Nanobody variants against a bacterial VOC domain-containing protein

The target was a bacterial VOC domain-containing protein: MKNAINWFEIPATDYERAKKFYNAMLGIEIADMPMPEGQYGMFPYDNDNNGVGGGLVEMEGVKPSAEGITIYLNGGDDLSAPLGRVGAAGGKVIMPKTDIGENGFMAQFLDTEGNRVALHSWN

The starting nanobody, numbered sequentially like the target, was: QVQLQESGGGLVQPGGSLRLSCAASGFTLSRWFMSWVRQAPGEGREWVSWIMPNIGKTFYARSVKGRFTIARDNVKNTLYLLMDSLKSDDTAVYYCARVKPTYSSEDTFDHWGQGTQVTVSS

A model of the two together, with the target as the first chain:
Amino acid sequence: MKNAINWFEIPATDYERAKKFYNAMLGIEIADMPMPEGQYGMFPYDNDNNGVGGGLVEMEGVKPSAEGITIYLNGGDDLSAPLGRVGAAGGKVIMPKTDIGENGFMAQFLDTEGNRVALHSWN
Amino acid sequence: QVQLQESGGGLVQPGGSLRLSCAASGFTLSRWFMSWVRQAPGEGREWVSWIMPNIGKTFYARSVKGRFTIARDNVKNTLYLLMDSLKSDDTAVYYCARVKPTYSSEDTFDHWGQGTQVTVSS
């Protein structure tokens, strides 16, 4: 198998608040997708080169949590940049940029919804 | 060059069925969010359905849920809209559209087909 996952979804209780957080923190534009109920936004990814994308989801039965599964978002060249924007964007850094040896760097934060999310970069 | 070409429209009686096709070229259809959008005479464009890349989860407007099915054939690189229990309110030009890569939220779609007419009348 090429990738261990094909798609991820991050839950939100306030979609617009979460969208603002991730747009600011990652420097991206999440695309709103039409929905009959709830809200769904698409994280940008490389459509034609087997990139893995994900959604920001506000729907019944979908709840933020600081426990359970950890998603490691792509921190770009150096996760210091997005991590440094977490506080100003409304989140909280809970693990600073940490050297993990030959596997690069990681960090963890709480988003505006209460999800515990991680970043990874090679530098 | 990205191209989308719809076909399969026509005249049908209320309660009838049609299958619309959208042949895609210049890109791998299954890697993209794809949508059907319709426009009735004198109306704005109305989103009908979309299908997620890769995993293929589908979503429908309330007005068509339970009656329409979006599907794709990855071998033929073709998107389908299976329409059942058609009503006069379904009369419109139906467009196949590709959701653009996100770096702006002003327009959802970057490529459209030419459209195919569906007319539901007795």

All structures and outcomes below were predicted by a structural model, so they are plausible but untested.

1. Phe33Asp+Thr108Val, in CDR1 and CDR3, was less likely to bind, by the model, than its parent, the starting design. Binder Phe33 had rested against target Trp7, Met33 and Met42, while Thr108 only grazed target Asp32. The candidate could not be placed reliably. A charge in that hydrophobic patch was the likelier problem, though neither substitution was tested alone.

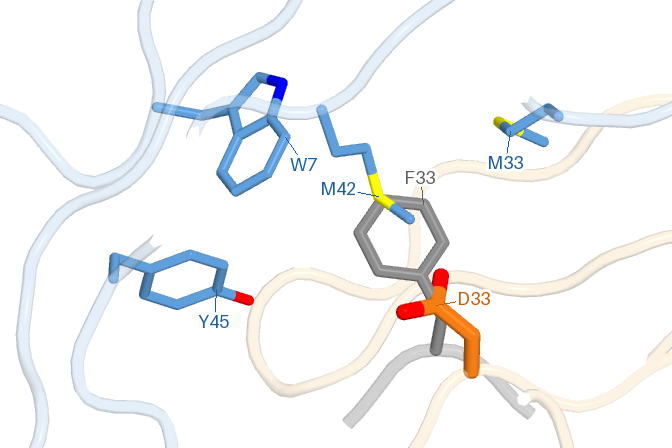
Phe33Asp beside target Trp7, Met33, Met42 and Tyr45, with the old side chain gray, the new one orange and target residues blue. Throughout, dashed lines are the polar contacts of just the one model drawn; the text follows the consensus of the predictions, so the two can differ.

2. Pro53Ser, in CDR2, was predicted to be tolerated, and the parent stayed. The proline had packed against target Trp7, whereas the serine hydrogen-bonded to target Tyr45. Binder Phe59 also lost target Met59, so the polar gain may have just offset the lost packing.

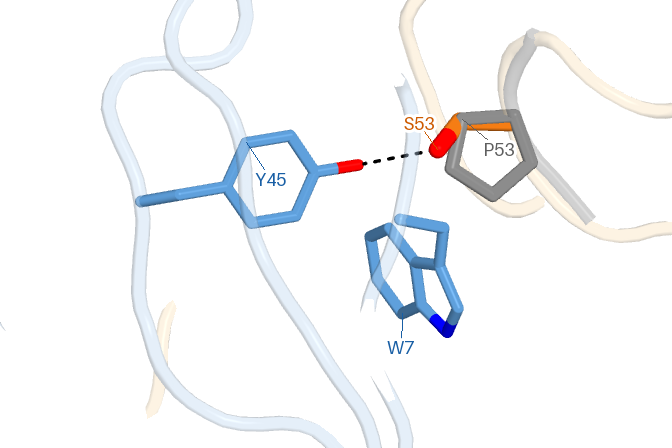
Pro53Ser with target Trp7 and Tyr45.

3. Pro53Tyr+Thr108His matched the parent in silico and was not kept. Tyr53 preserved the packing on target Trp7, and His108 lay against target Asp32 and hydrogen-bonded to its backbone. However, CDR1 gave up contacts with target Met33, Tyr45 and Asp48, which may have cancelled any benefit.

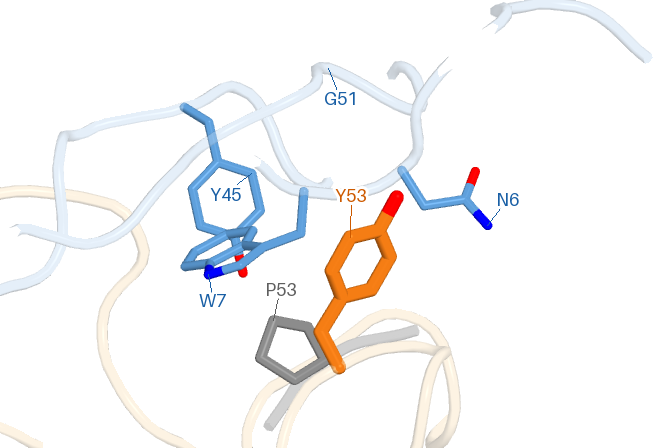
Pro53Tyr with target Asn6, Trp7, Tyr45 and Gly51.

4. Ile55Phe, in CDR2, left predicted binding about the same and was set aside. The isoleucine had only brushed target Asn6, and the larger ring found no lasting partner. Binder Trp32 stopped packing against target Asp48, at no evident cost.

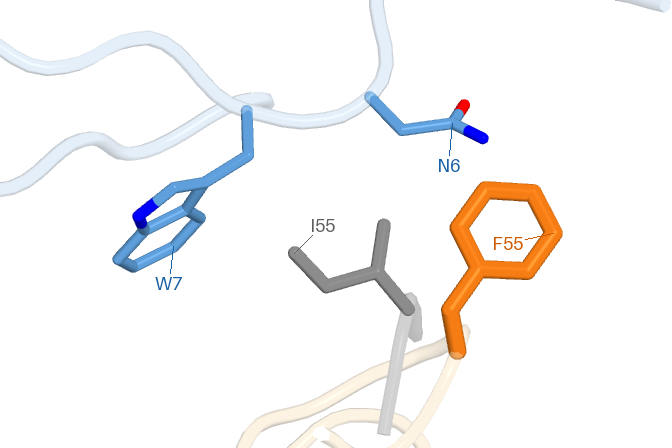
Ile55Phe near target Asn6 and Trp7.

5. Arg31His+Phe33Met, both in CDR1, was predicted to be tolerated but did not replace the parent. His31 kept the hydrogen bond to target Asn50, and its backbone still bonded to target Tyr45 and Asn47. The new methionine held target Met33 and Met42 but not Trp7, while binder Ile55 picked up that tryptophan and binder Met52 reached target Tyr40. A flexible hydrophobic side chain could apparently stand in for the ring.

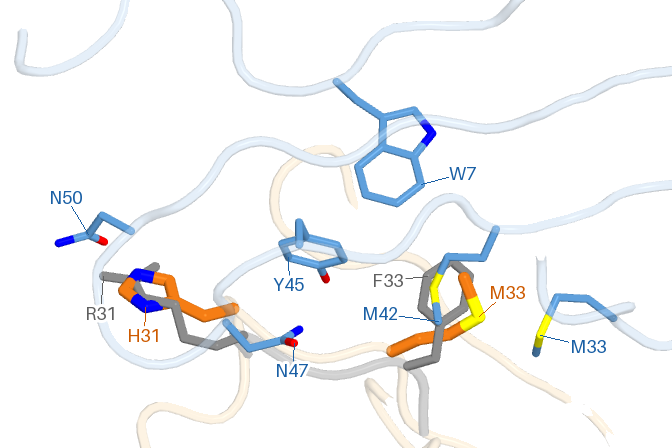
Arg31His+Phe33Met with target Trp7, Met33, Met42, Tyr45, Asn47 and Asn50.

6. Thr28Lys+Trp32Leu, also in CDR1, was about as likely to bind as the parent, by the model, and was dropped. Thr28 had skimmed target Asp48, but the lysine made no stable contact despite its complementary charge. Leu32 kept the packing on target Asn47 and lost the tryptophan's packing and hydrogen bond with Asp48. Target Asn47 also gained a contact from binder Pro101 and lost its bond to the Arg31 backbone.

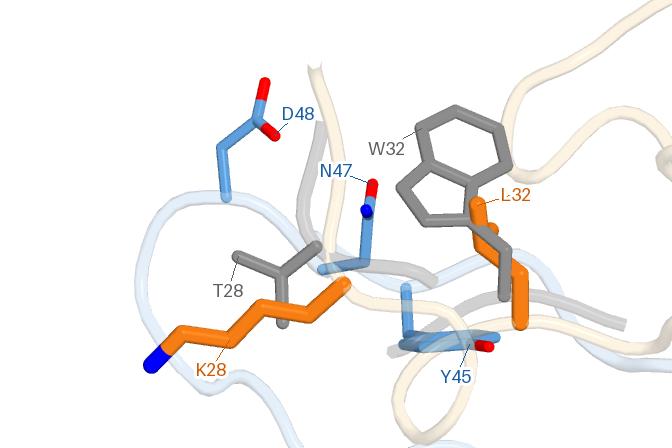
Thr28Lys+Trp32Leu with target Tyr45, Asn47 and Asp48.

7. Thr28Glu+Phe33His underperformed in silico and was discarded. No dependable pose emerged, so there were no new contacts to interpret. Histidine may have been too polar for target Trp7, Met33 and Met42, as suspected for aspartate, but repulsion between Glu28 and target Asp48 could also have contributed.

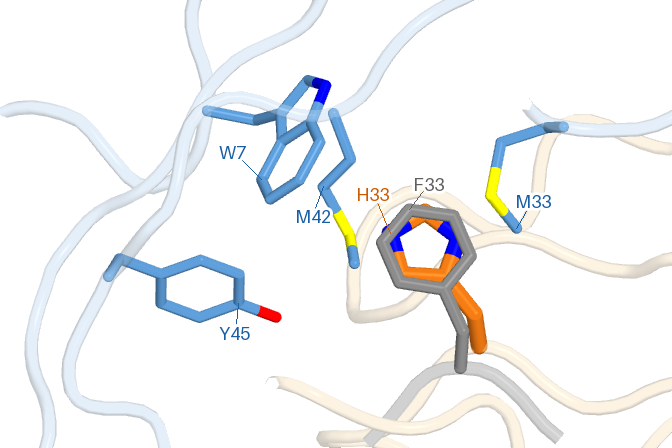
Phe33His with target Trp7, Met33, Met42 and Tyr45.

8. Ser105Gln, in CDR3, was predicted to be neutral, leaving the parent in place. The longer side chain packed against target Glu29, which serine had hardly reached. Resting against a charged loop residue seemed to add little.

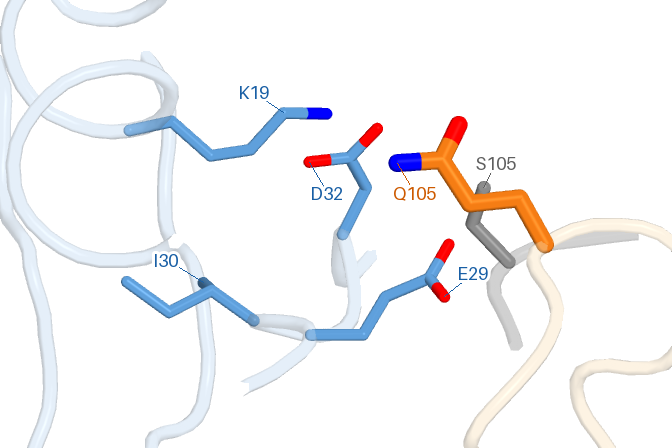
Ser105Gln with target Lys19, Glu29, Ile30 and Asp32.

9. Thr108Leu was a better predicted binder and became the parent. In place of threonine's glancing contact with target Asp32, leucine packed onto target Pro34, a good nonpolar match that probably explained the gain. Binder Ile55 and Tyr103 also settled against target Trp7 and Ala31, respectively. The improvement came despite the loss of a salt bridge between framework Arg62 and target Glu37.

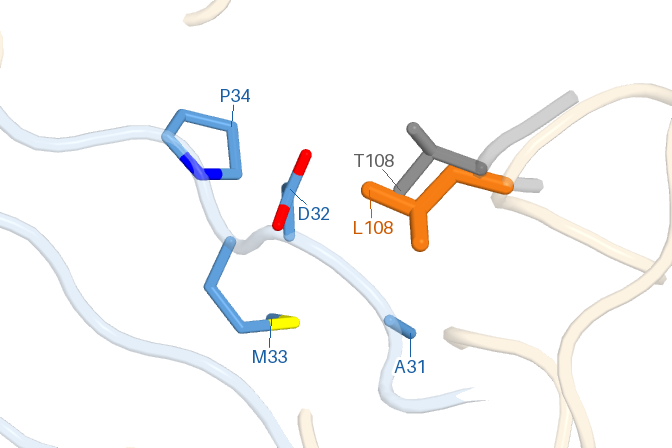
Thr108Leu with target Ala31, Asp32, Met33 and Pro34.

10. Trp50Met+Pro53Trp, both in CDR2, was predicted to be severely damaging and was rejected. Binder Trp50 had covered target Met33, Pro34, Met35 and Tyr40 and hydrogen-bonded to the Pro34 backbone, but methionine retained only Met33. Trp53 lay against target Asn6 instead of Trp7. Binder Met52 and Ile55 lost Trp7 too, and Arg31 lost its backbone bond to target Tyr45. New contacts from binder Asn54 to target Trp7 and from Pro101 to target Met42 did not compensate.

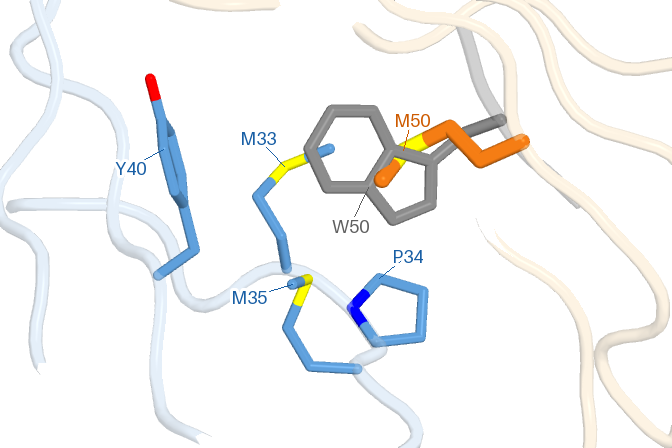
Trp50Met with target Met33, Pro34, Met35 and Tyr40.

11. Trp50Met alone was a poorer predicted binder, so the parent stood. Methionine touched target Met33 and Pro34 but lost Met35, Tyr40 and the hydrogen bond, presumably because it lacks the indole's broad face and NH donor. The drop was smaller than in candidate 10, implying that Pro53Trp had added harm there. Since tyrosine had been tolerated at 53, tryptophan may have exceeded the available room.

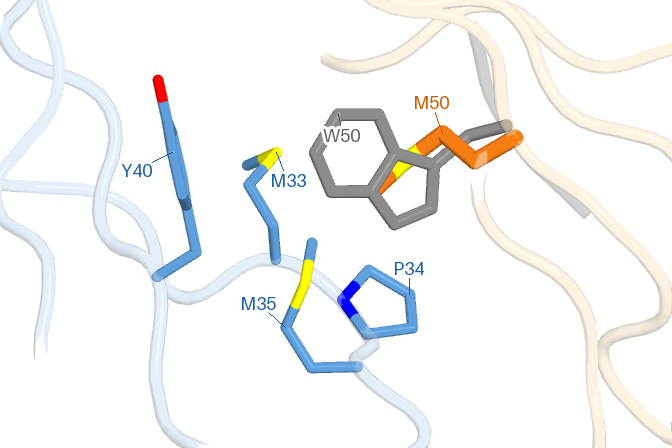
Trp50Met beside target Met33, Pro34, Met35 and Tyr40.

12. Lys100Met+Tyr103Gly, both in CDR3, outperformed the parent in silico, and both were carried forward. Position 100 only grazed target Met42 before and after. Glycine gave up most of the tyrosine's packing on target Glu29 and Ala31, while binder Phe33 gained target Tyr40. These contacts did not clearly explain the result. Removing a charge near a hydrophobic patch or freeing the loop might have helped.

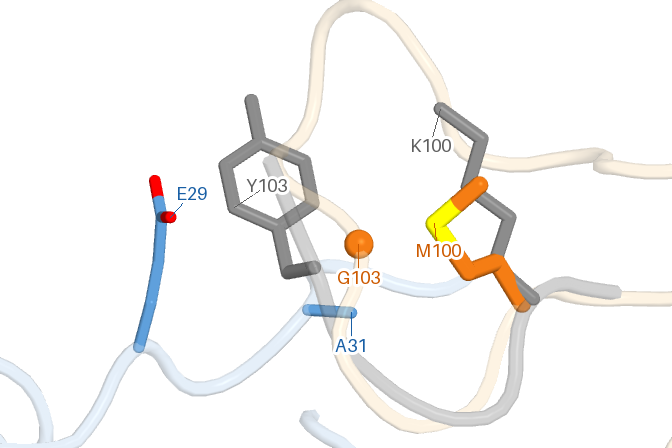
Lys100Met+Tyr103Gly with target Glu29 and Ala31.

13. Phe33Tyr+Val99Ile, in CDR1 and CDR3, was predicted to be tolerated and was not adopted. Tyr33 kept all of phenylalanine's partners and added target Tyr45, while Ile99 reached target Met42 as well as Met33. Binder Trp50 lost target Met35, so the extra bulk seemed to redistribute the packing without improving it.

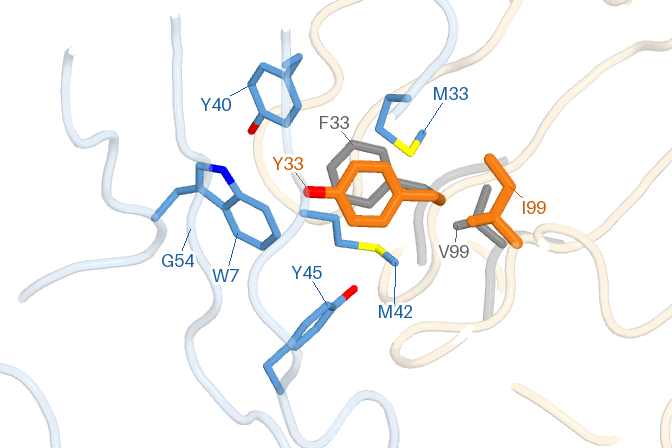
Phe33Tyr+Val99Ile with target Trp7, Met33, Tyr40, Met42 and Tyr45.

14. Trp32Tyr+Ser104Asn, in CDR1 and CDR3, was predicted to be advantageous and became the parent. Tyr32 kept the packing on target Asn47 and the hydrogen bond to Asp48, and also packed against Asp48. Ser104 had lacked a steady partner, whereas Asn104 bonded through its backbone to target Glu29. Binder Arg31 added packing on target Asn47 and a bond to the Asp48 backbone, and Pro101 met target Ala31. The smaller ring may have seated CDR1 more closely, but the credit could not be divided between the substitutions.

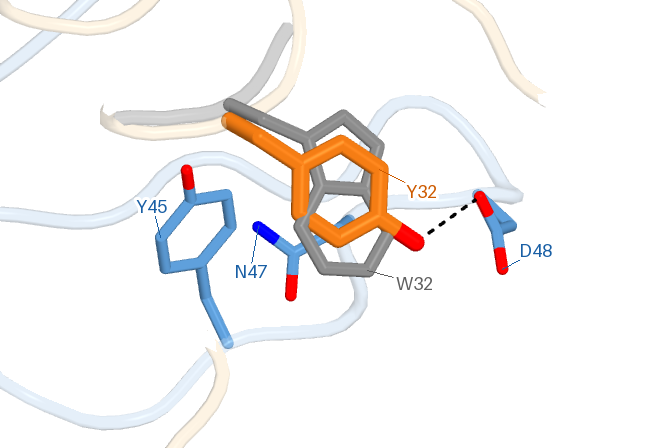
Trp32Tyr with target Tyr45, Asn47 and Asp48.

15. Ile55Tyr+Gly103Glu was far less likely to bind, by the model, and was not kept. Tyr55 lost the isoleucine's packing on target Trp7. Gly103 had sat at the edge of target Glu29, but the glutamate lay against target Pro44, and binder Arg31 lost contacts with target Tyr45, Asn47 and Asp48. Repulsion from Glu29 may have shifted the pose. Tyr55 could also have mattered, since phenylalanine had been tolerated there only in a parent whose Ile55 did not pack on Trp7.

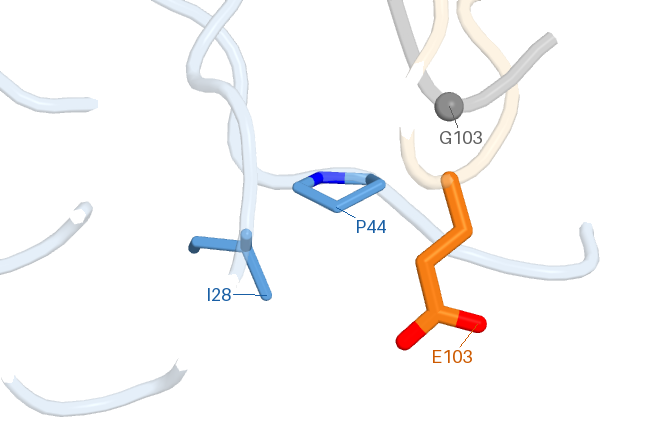
Gly103Glu with target Ile28 and Pro44, the old binder laid onto the new pose.

The best design was candidate 14, a far better predicted binder than the start, with a moderately confident modelled interface. It carried Trp32Tyr+Lys100Met+Tyr103Gly+Ser104Asn+Thr108Leu: QVQLQESGGGLVQPGGSLRLSCAASGFTLSRYFMSWVRQAPGEGREWVSWIMPNIGKTFYARSVKGRFTIARDNVKNTLYLLMDSLKSDDTAVYYCARVMPTGNSEDLFDHWGQGTQVTVSS

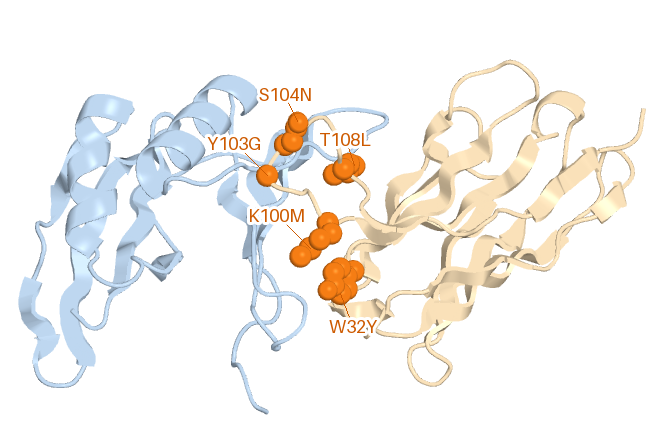
The whole final complex, with the target pale blue, the binder pale orange and side chains that differ from the start as orange spheres.

The predictions favored a binder that covered the target's hydrophobic surface of Trp7, Met33, Pro34, Met35, Tyr40 and Met42. On the binder, that meant tryptophan at 50 for broad packing and a hydrogen bond, an aromatic or methionine side chain at 33 (Phe, Tyr or Met), and leucine at 108. Binder Met52, Pro53 and Ile55 gathered around target Trp7, while Trp47, Phe59, Val99 and Pro101 extended the binder's nonpolar face.

At the polar edges, the predictions favored backbone hydrogen bonds from binder position 31 to target Tyr45 and Asn47. They also favored binder Tyr32 with Asn104, and Met100 with Gly103, each supported only as a pair. They argued against methionine at 50, especially with tryptophan at 53. On the weaker evidence of paired substitutions, they also disfavored aspartate or histidine at 33, and an acidic residue at 103 together with tyrosine at 55.